Biochemist: How does a nanobody cover greasy side chains while satisfying the charges around them? That is the problem at this site on a GxxExxY protein from candidate division Zixibacteria, where a helix lies beside a strand.

The target sequence is: MTIKELQDQIVEAALEVHKNMGLGFPESAYTQALAYELDLRKIEYERKKNIKLSYKGSVAGEYTLEFVVKNSIIVMLKSGESINDTDESKMRGFLKATKLNLGMIMDFGKEVLEIKNVTR

The starting nanobody is: EVQLLESGGGEVQPGGSLRLSCAASGFTFSFYTSSWYRQAPGKQREWVSEITRSGSINYAESVKGRFTISRDNAKNTLYLQMSSLRAEDTAVYYCAKYLFDLSDTLGLHWGQGTLVTVKP

Structural biologist: The structures and binding effects here all come from computation, not experiment. Numbering runs sequentially along each chain, and residues are the nanobody's unless I assign them to the target.

Biochemist: What does Arg53Leu/Gly107Arg do in the first round?

Structural biologist: It is expected to give a much stronger binder, and becomes the parent sequence for further mutations. In CDR2, Leu53 gives up a salt bridge to target Asp8 but still lies against target Asp8 and Glu12. In CDR3, Arg107 pairs with target Glu114, where glycine had no lasting contact. Ser30 also gains a hydrogen bond to target Lys4, and Tyr98 to the backbone of target Leu113. Neither mutation can take the credit alone.

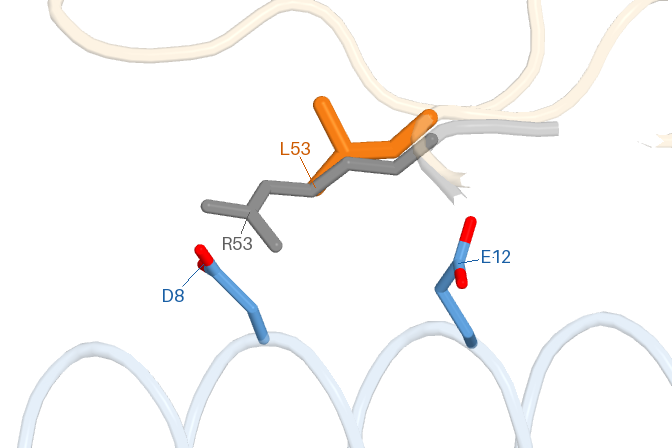
Arg53Leu is shown with the old side chain gray, the new one orange, and target Asp8 and Glu12 blue. Dashes in these pictures mark polar contacts in a single prediction; only those that persist from model to model count as bonds in the text.

Biochemist: And Tyr32Phe/Asp104Leu?

Structural biologist: Expect a much weaker binder. Without its hydroxyl, residue 32 in CDR1 keeps its packing but loses hydrogen bonds to target Lys4 and Asp8. Leu104 retains the backbone pairing with target Asn117 but loses aspartate's additional hydrogen bond there. Either polar loss could matter.

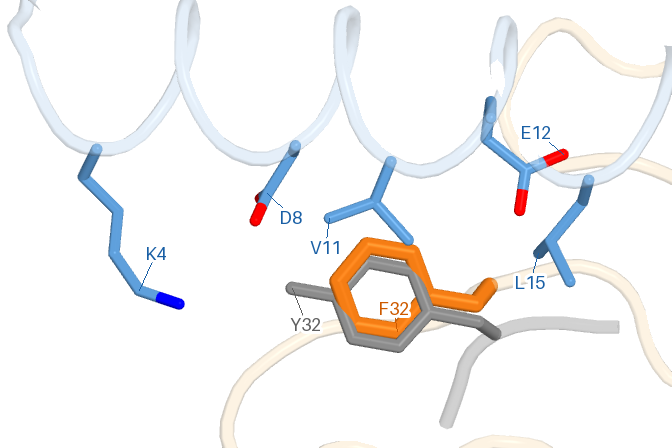
Tyr32Phe is shown with target Lys4, Asp8, Val11 and Glu12.

Biochemist: What about Thr33Ser/Asn58Ser?

Structural biologist: This is expected to be a stronger binder, and both mutations are kept. Before and after, residue 33 only grazes target Leu15, as residue 58 does target Lys19. Thr52 gains a hydrogen bond to target Glu12, so the benefit may be indirect.

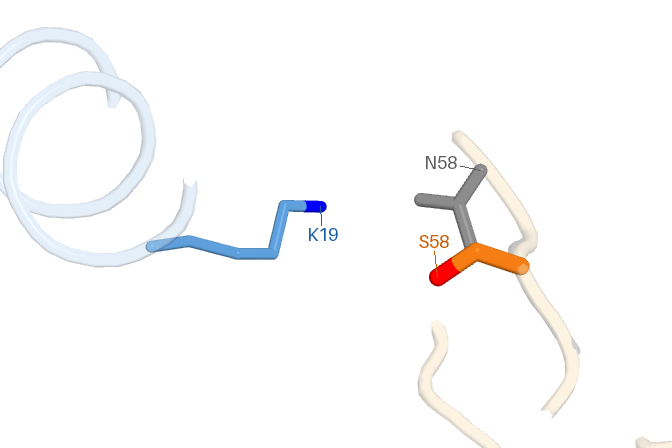
Asn58Ser is shown beside target Lys19.

Biochemist: How does Phe100Thr/Asp104Pro fare?

Structural biologist: A much weaker binder is expected. Phe100 rests on target Val11, Ile115 and Asn117, spanning helix and strand; threonine trades that for a backbone hydrogen bond to target Lys4. Proline has no amide hydrogen to donate, and residue 104's pairing with target Asn117 disappears, along with Ser103's backbone bond to target Lys116. Both mutations plausibly hurt.

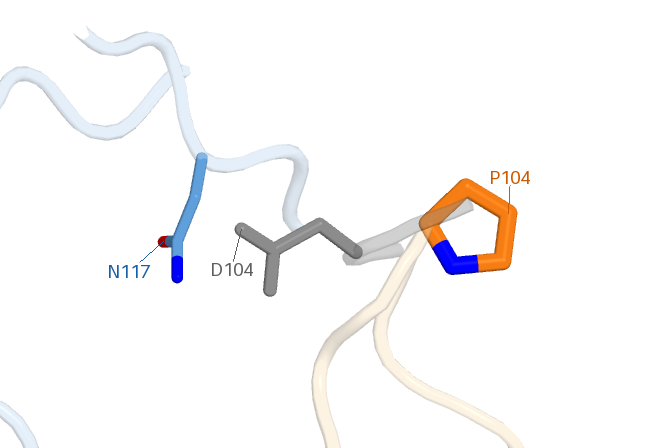
Asp104Pro is shown beside target Asn117.

Biochemist: What happens with Ser30Thr?

Structural biologist: It is expected to make a stronger binder, and joins the parent sequence. Threonine adds a methyl group and keeps the hydrogen bond to target Lys4. Meanwhile, Tyr32 loses its bond to that lysine, and Leu53 its backbone bond to target Glu12, so the contacts don't explain the gain.

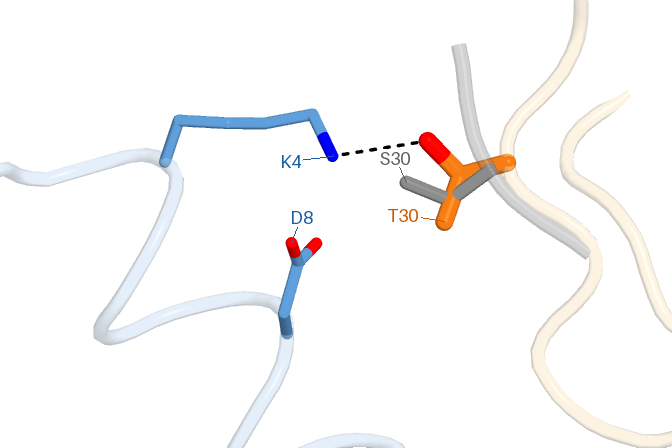
Ser30Thr is shown with target Lys4 and Asp8.

Biochemist: And Tyr98Ala/Phe100Val?

Structural biologist: That is expected to be a much weaker binder. In the parent sequence, these rings cover target Val11, Leu15, Leu113 and Ile115. Smaller side chains probably leave that hydrophobic patch poorly covered, but the variant cannot be placed reliably, so its contacts are unknown.

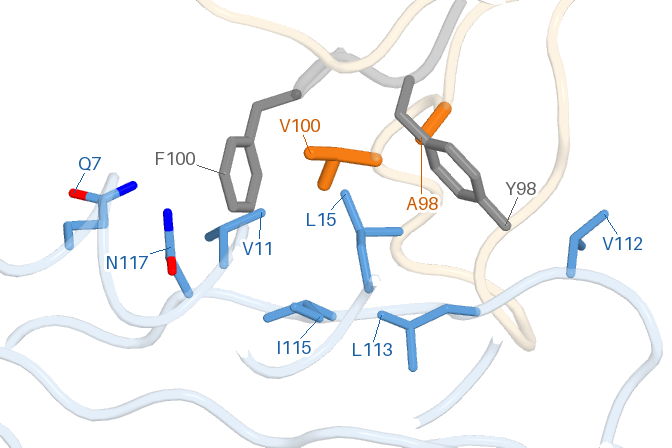
Tyr98Ala/Phe100Val is laid onto the parent sequence's pose, with target Val11, Leu15, Leu113, Ile115 and Asn117.

Biochemist: What does Glu50Asp do?

Structural biologist: Predicted binding is about the same, so Glu50 stays. The shorter acid still forms the salt bridge with target Lys19, and Ser58 picks up a hydrogen bond to that lysine.

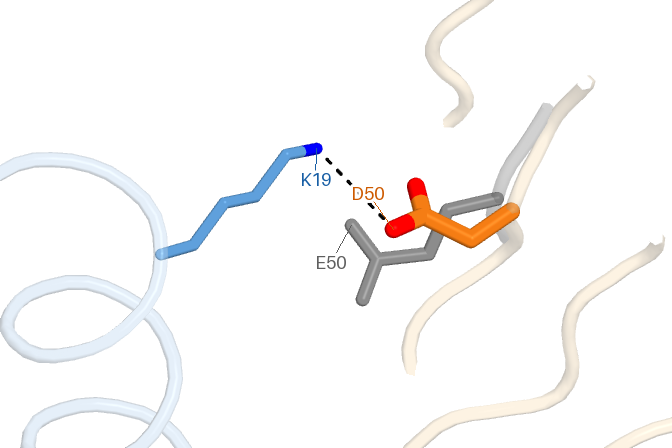
Glu50Asp is shown beside target Lys19.

Biochemist: How about Leu102Gln/Arg107Lys?

Structural biologist: Expect a comparable binder, leaving the parent sequence unchanged. Neither residue at 102 makes lasting contact. Lys107 keeps the positive charge but only brushes target Glu114, which suggests that arginine's salt bridge is dispensable.

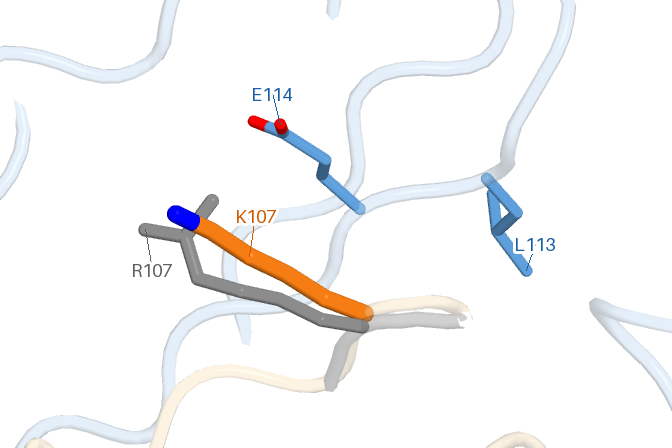
Arg107Lys is shown with target Leu113 and Glu114.

Biochemist: What comes of Ser33Ile/Phe100Met?

Structural biologist: The variant is expected to be a weaker binder. Ile33 settles against target Leu15, which serine hardly reached, but Met100 loses target Val11 and Ile115, keeping only target Asn117. Asp104's additional hydrogen bond and Arg107's salt bridge also go. A flexible chain may be a poor substitute for the ring, though this round cannot separate the mutations.

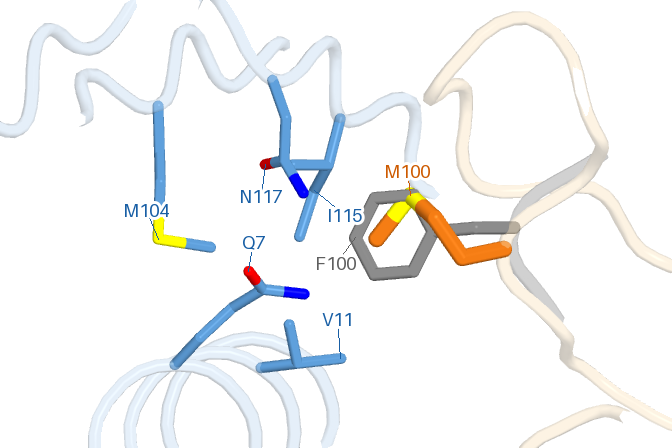
Phe100Met is shown with target Val11, Ile115 and Asn117.

Biochemist: And Glu50Gln?

Structural biologist: It is expected to be neither a stronger nor a weaker binder, and is not kept. The neutral amide loses the salt bridge and scarcely meets target Lys19. Perhaps that ion pair only just repays the cost of taking its charges out of water.

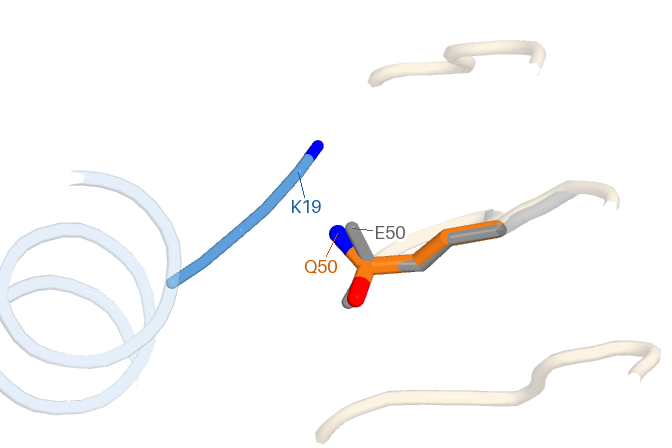
Glu50Gln is shown beside target Lys19.

Biochemist: Where does Tyr32Val/Tyr98Ile lead?

Structural biologist: To what is expected to be a much weaker binder. The tyrosines combine packing with hydrogen bonds, Tyr32 to target Asp8 and Tyr98 to the backbone of target Leu113. Branched hydrocarbon side chains cannot supply those bonds, a plausible cause, although no trustworthy arrangement of the complex emerges.

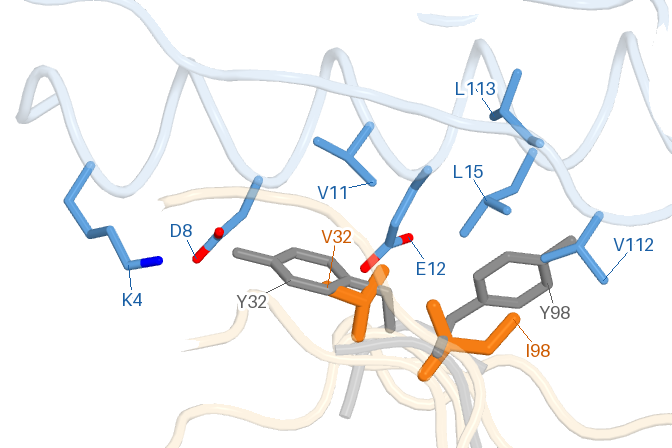
Tyr32Val/Tyr98Ile is shown with target Asp8, Val11, Leu15 and Leu113.

Biochemist: What about Tyr32Leu?

Structural biologist: This mutation alone is expected to give a much weaker binder. Leucine still lies against target Asp8 and Val11 but cannot hydrogen-bond to the aspartate. Hydrogen bonds to target Glu12 shift from Ser54 to Ser33, and Tyr98 loses its bond to target Leu113. Hydrophobic contact at 32 appears insufficient.

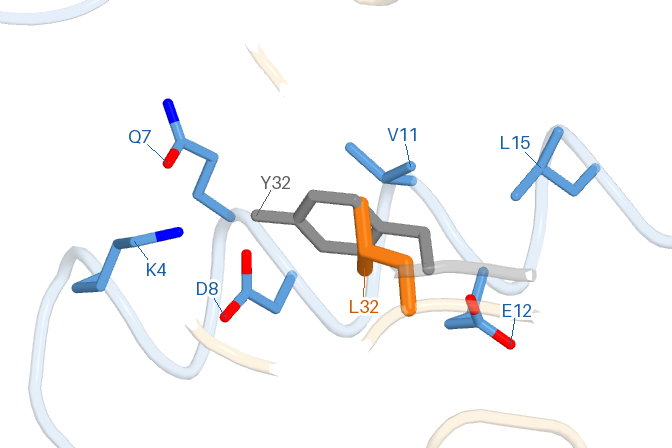
Tyr32Leu is shown with target Asp8, Val11 and Glu12.

Biochemist: How does the round with Leu53Arg/Leu106Phe go?

Structural biologist: A much weaker binder is the expectation. Arg53 adds salt bridges to target Asp8 and Glu12, while Phe106 keeps leucine's contacts and extends to target Leu15 and Leu113. However, Ser54 loses a hydrogen bond to target Glu12, Asp104 one to target Asn117, and Arg107 its salt bridge. The larger residues may disturb their neighbours, but the blame cannot be assigned.

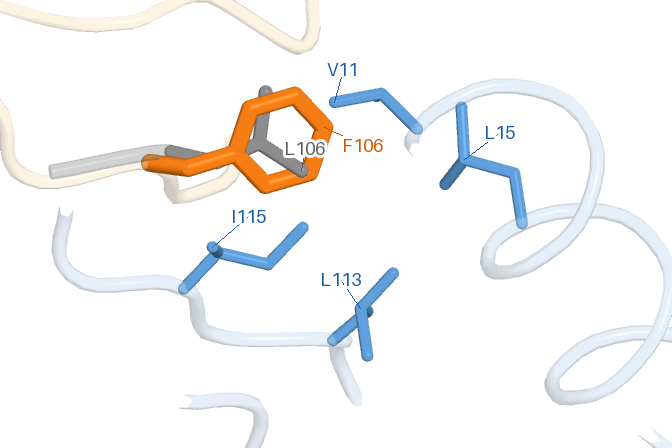
Leu106Phe is shown with target Val11, Leu15, Leu113 and Ile115.

Biochemist: And Phe29Gly/Thr52Val?

Structural biologist: The expected strength is about level, so the parent sequence stands. Residue 29 has no stable contact in either form. Val52, similar in shape to threonine, replaces the hydrogen bond to target Glu12 with packing, while Leu53 slips off that glutamate. The hydroxyl at 52 seems optional.

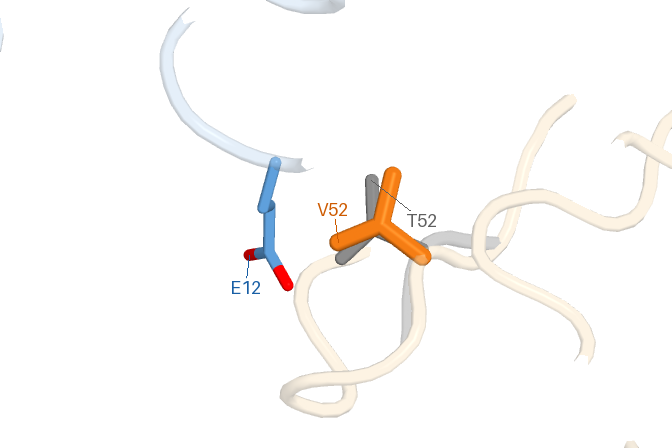
Thr52Val is shown beside target Glu12.

Biochemist: What does Phe100Leu do?

Structural biologist: It is expected to produce a weaker binder. Leucine loses the ring's packing on target Val11 and Ile115 and merely skims target Gln7 and Asn117. Asp104 also loses a hydrogen bond to that asparagine. This single mutation suggests that the ring's reach and shape matter beyond simple greasiness.

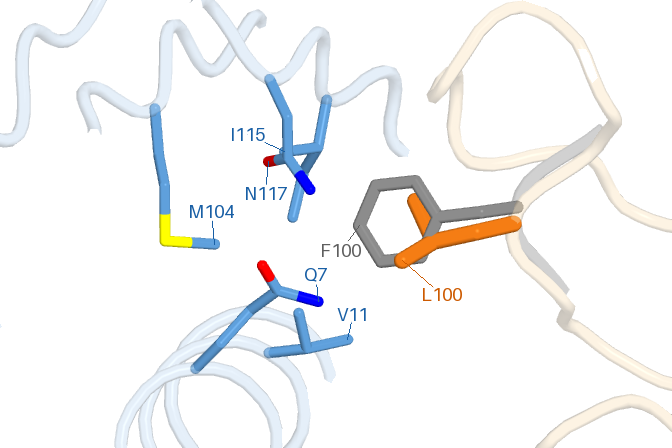
Phe100Leu is shown with target Gln7, Val11, Ile115 and Asn117.

Biochemist: And Phe29Gly/Thr30Asn?

Structural biologist: An equivalent binder is expected, and neither mutation is kept. Residue 29 still makes no steady contact. Asn30 hydrogen-bonds to target Asp8 instead of target Lys4, and Tyr32 picks up the lysine, so this polar edge seems able to rearrange.

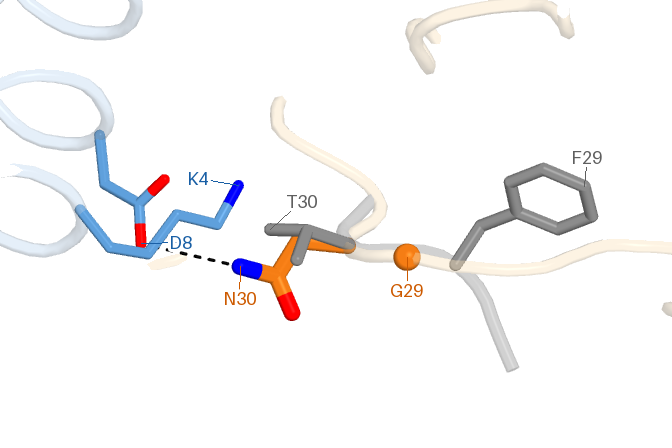
Phe29Gly/Thr30Asn is shown with target Lys4 and Asp8.

Biochemist: Which design comes out best overall?

Structural biologist: The one carrying Ser30Thr/Thr33Ser/Arg53Leu/Asn58Ser/Gly107Arg. It is expected to be a much stronger binder than the starting nanobody, and its interface is predicted with confidence.

Its sequence is: EVQLLESGGGEVQPGGSLRLSCAASGFTFTFYSSSWYRQAPGKQREWVSEITLSGSISYAESVKGRFTISRDNAKNTLYLQMSSLRAEDTAVYYCAKYLFDLSDTLRLHWGQGTLVTVKP

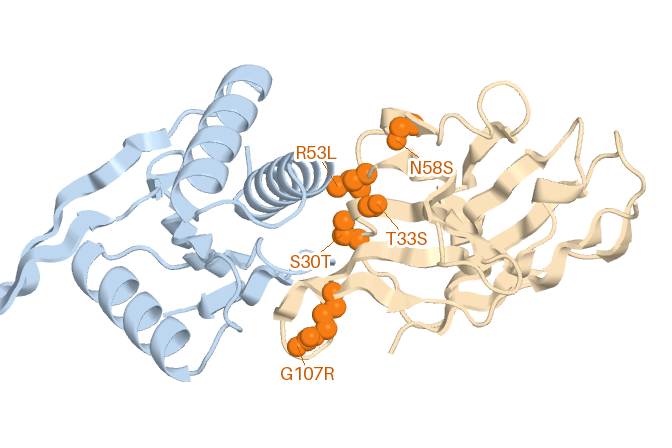
The whole complex is shown with the target pale blue, the nanobody pale orange, and side chains that differ from the start as orange spheres.

Biochemist: So what does this target want from a binder?

Structural biologist: The predictions favor aromatic rings over its hydrophobic patch. Tyr32 covers target Val11 while hydrogen-bonding to target Asp8, and Phe100 spans helix and strand; single mutations support both. Tyr98 probably helps at target Leu15 and Leu113, though it changes only alongside other residues. Along the strand, the favored design makes backbone hydrogen bonds from Ser103, Asp104 and Leu106 to target Lys116, Asn117 and Ile115, respectively.

Around that core, the predictions favor threonine or asparagine at 30 and, as pairs, Leu53 with Arg107 and serines at 33 and 58. They tolerate valine at 52 and the loss of the salt bridge at either 50 or 107. They argue against replacing the rings with aliphatic side chains and, less certainly because the mutations come paired, against proline or leucine at 104 and Arg53 with Phe106. Extra salt bridges and bulk do not ensure a stronger predicted binder, so preserve the ring packing and backbone pairing first.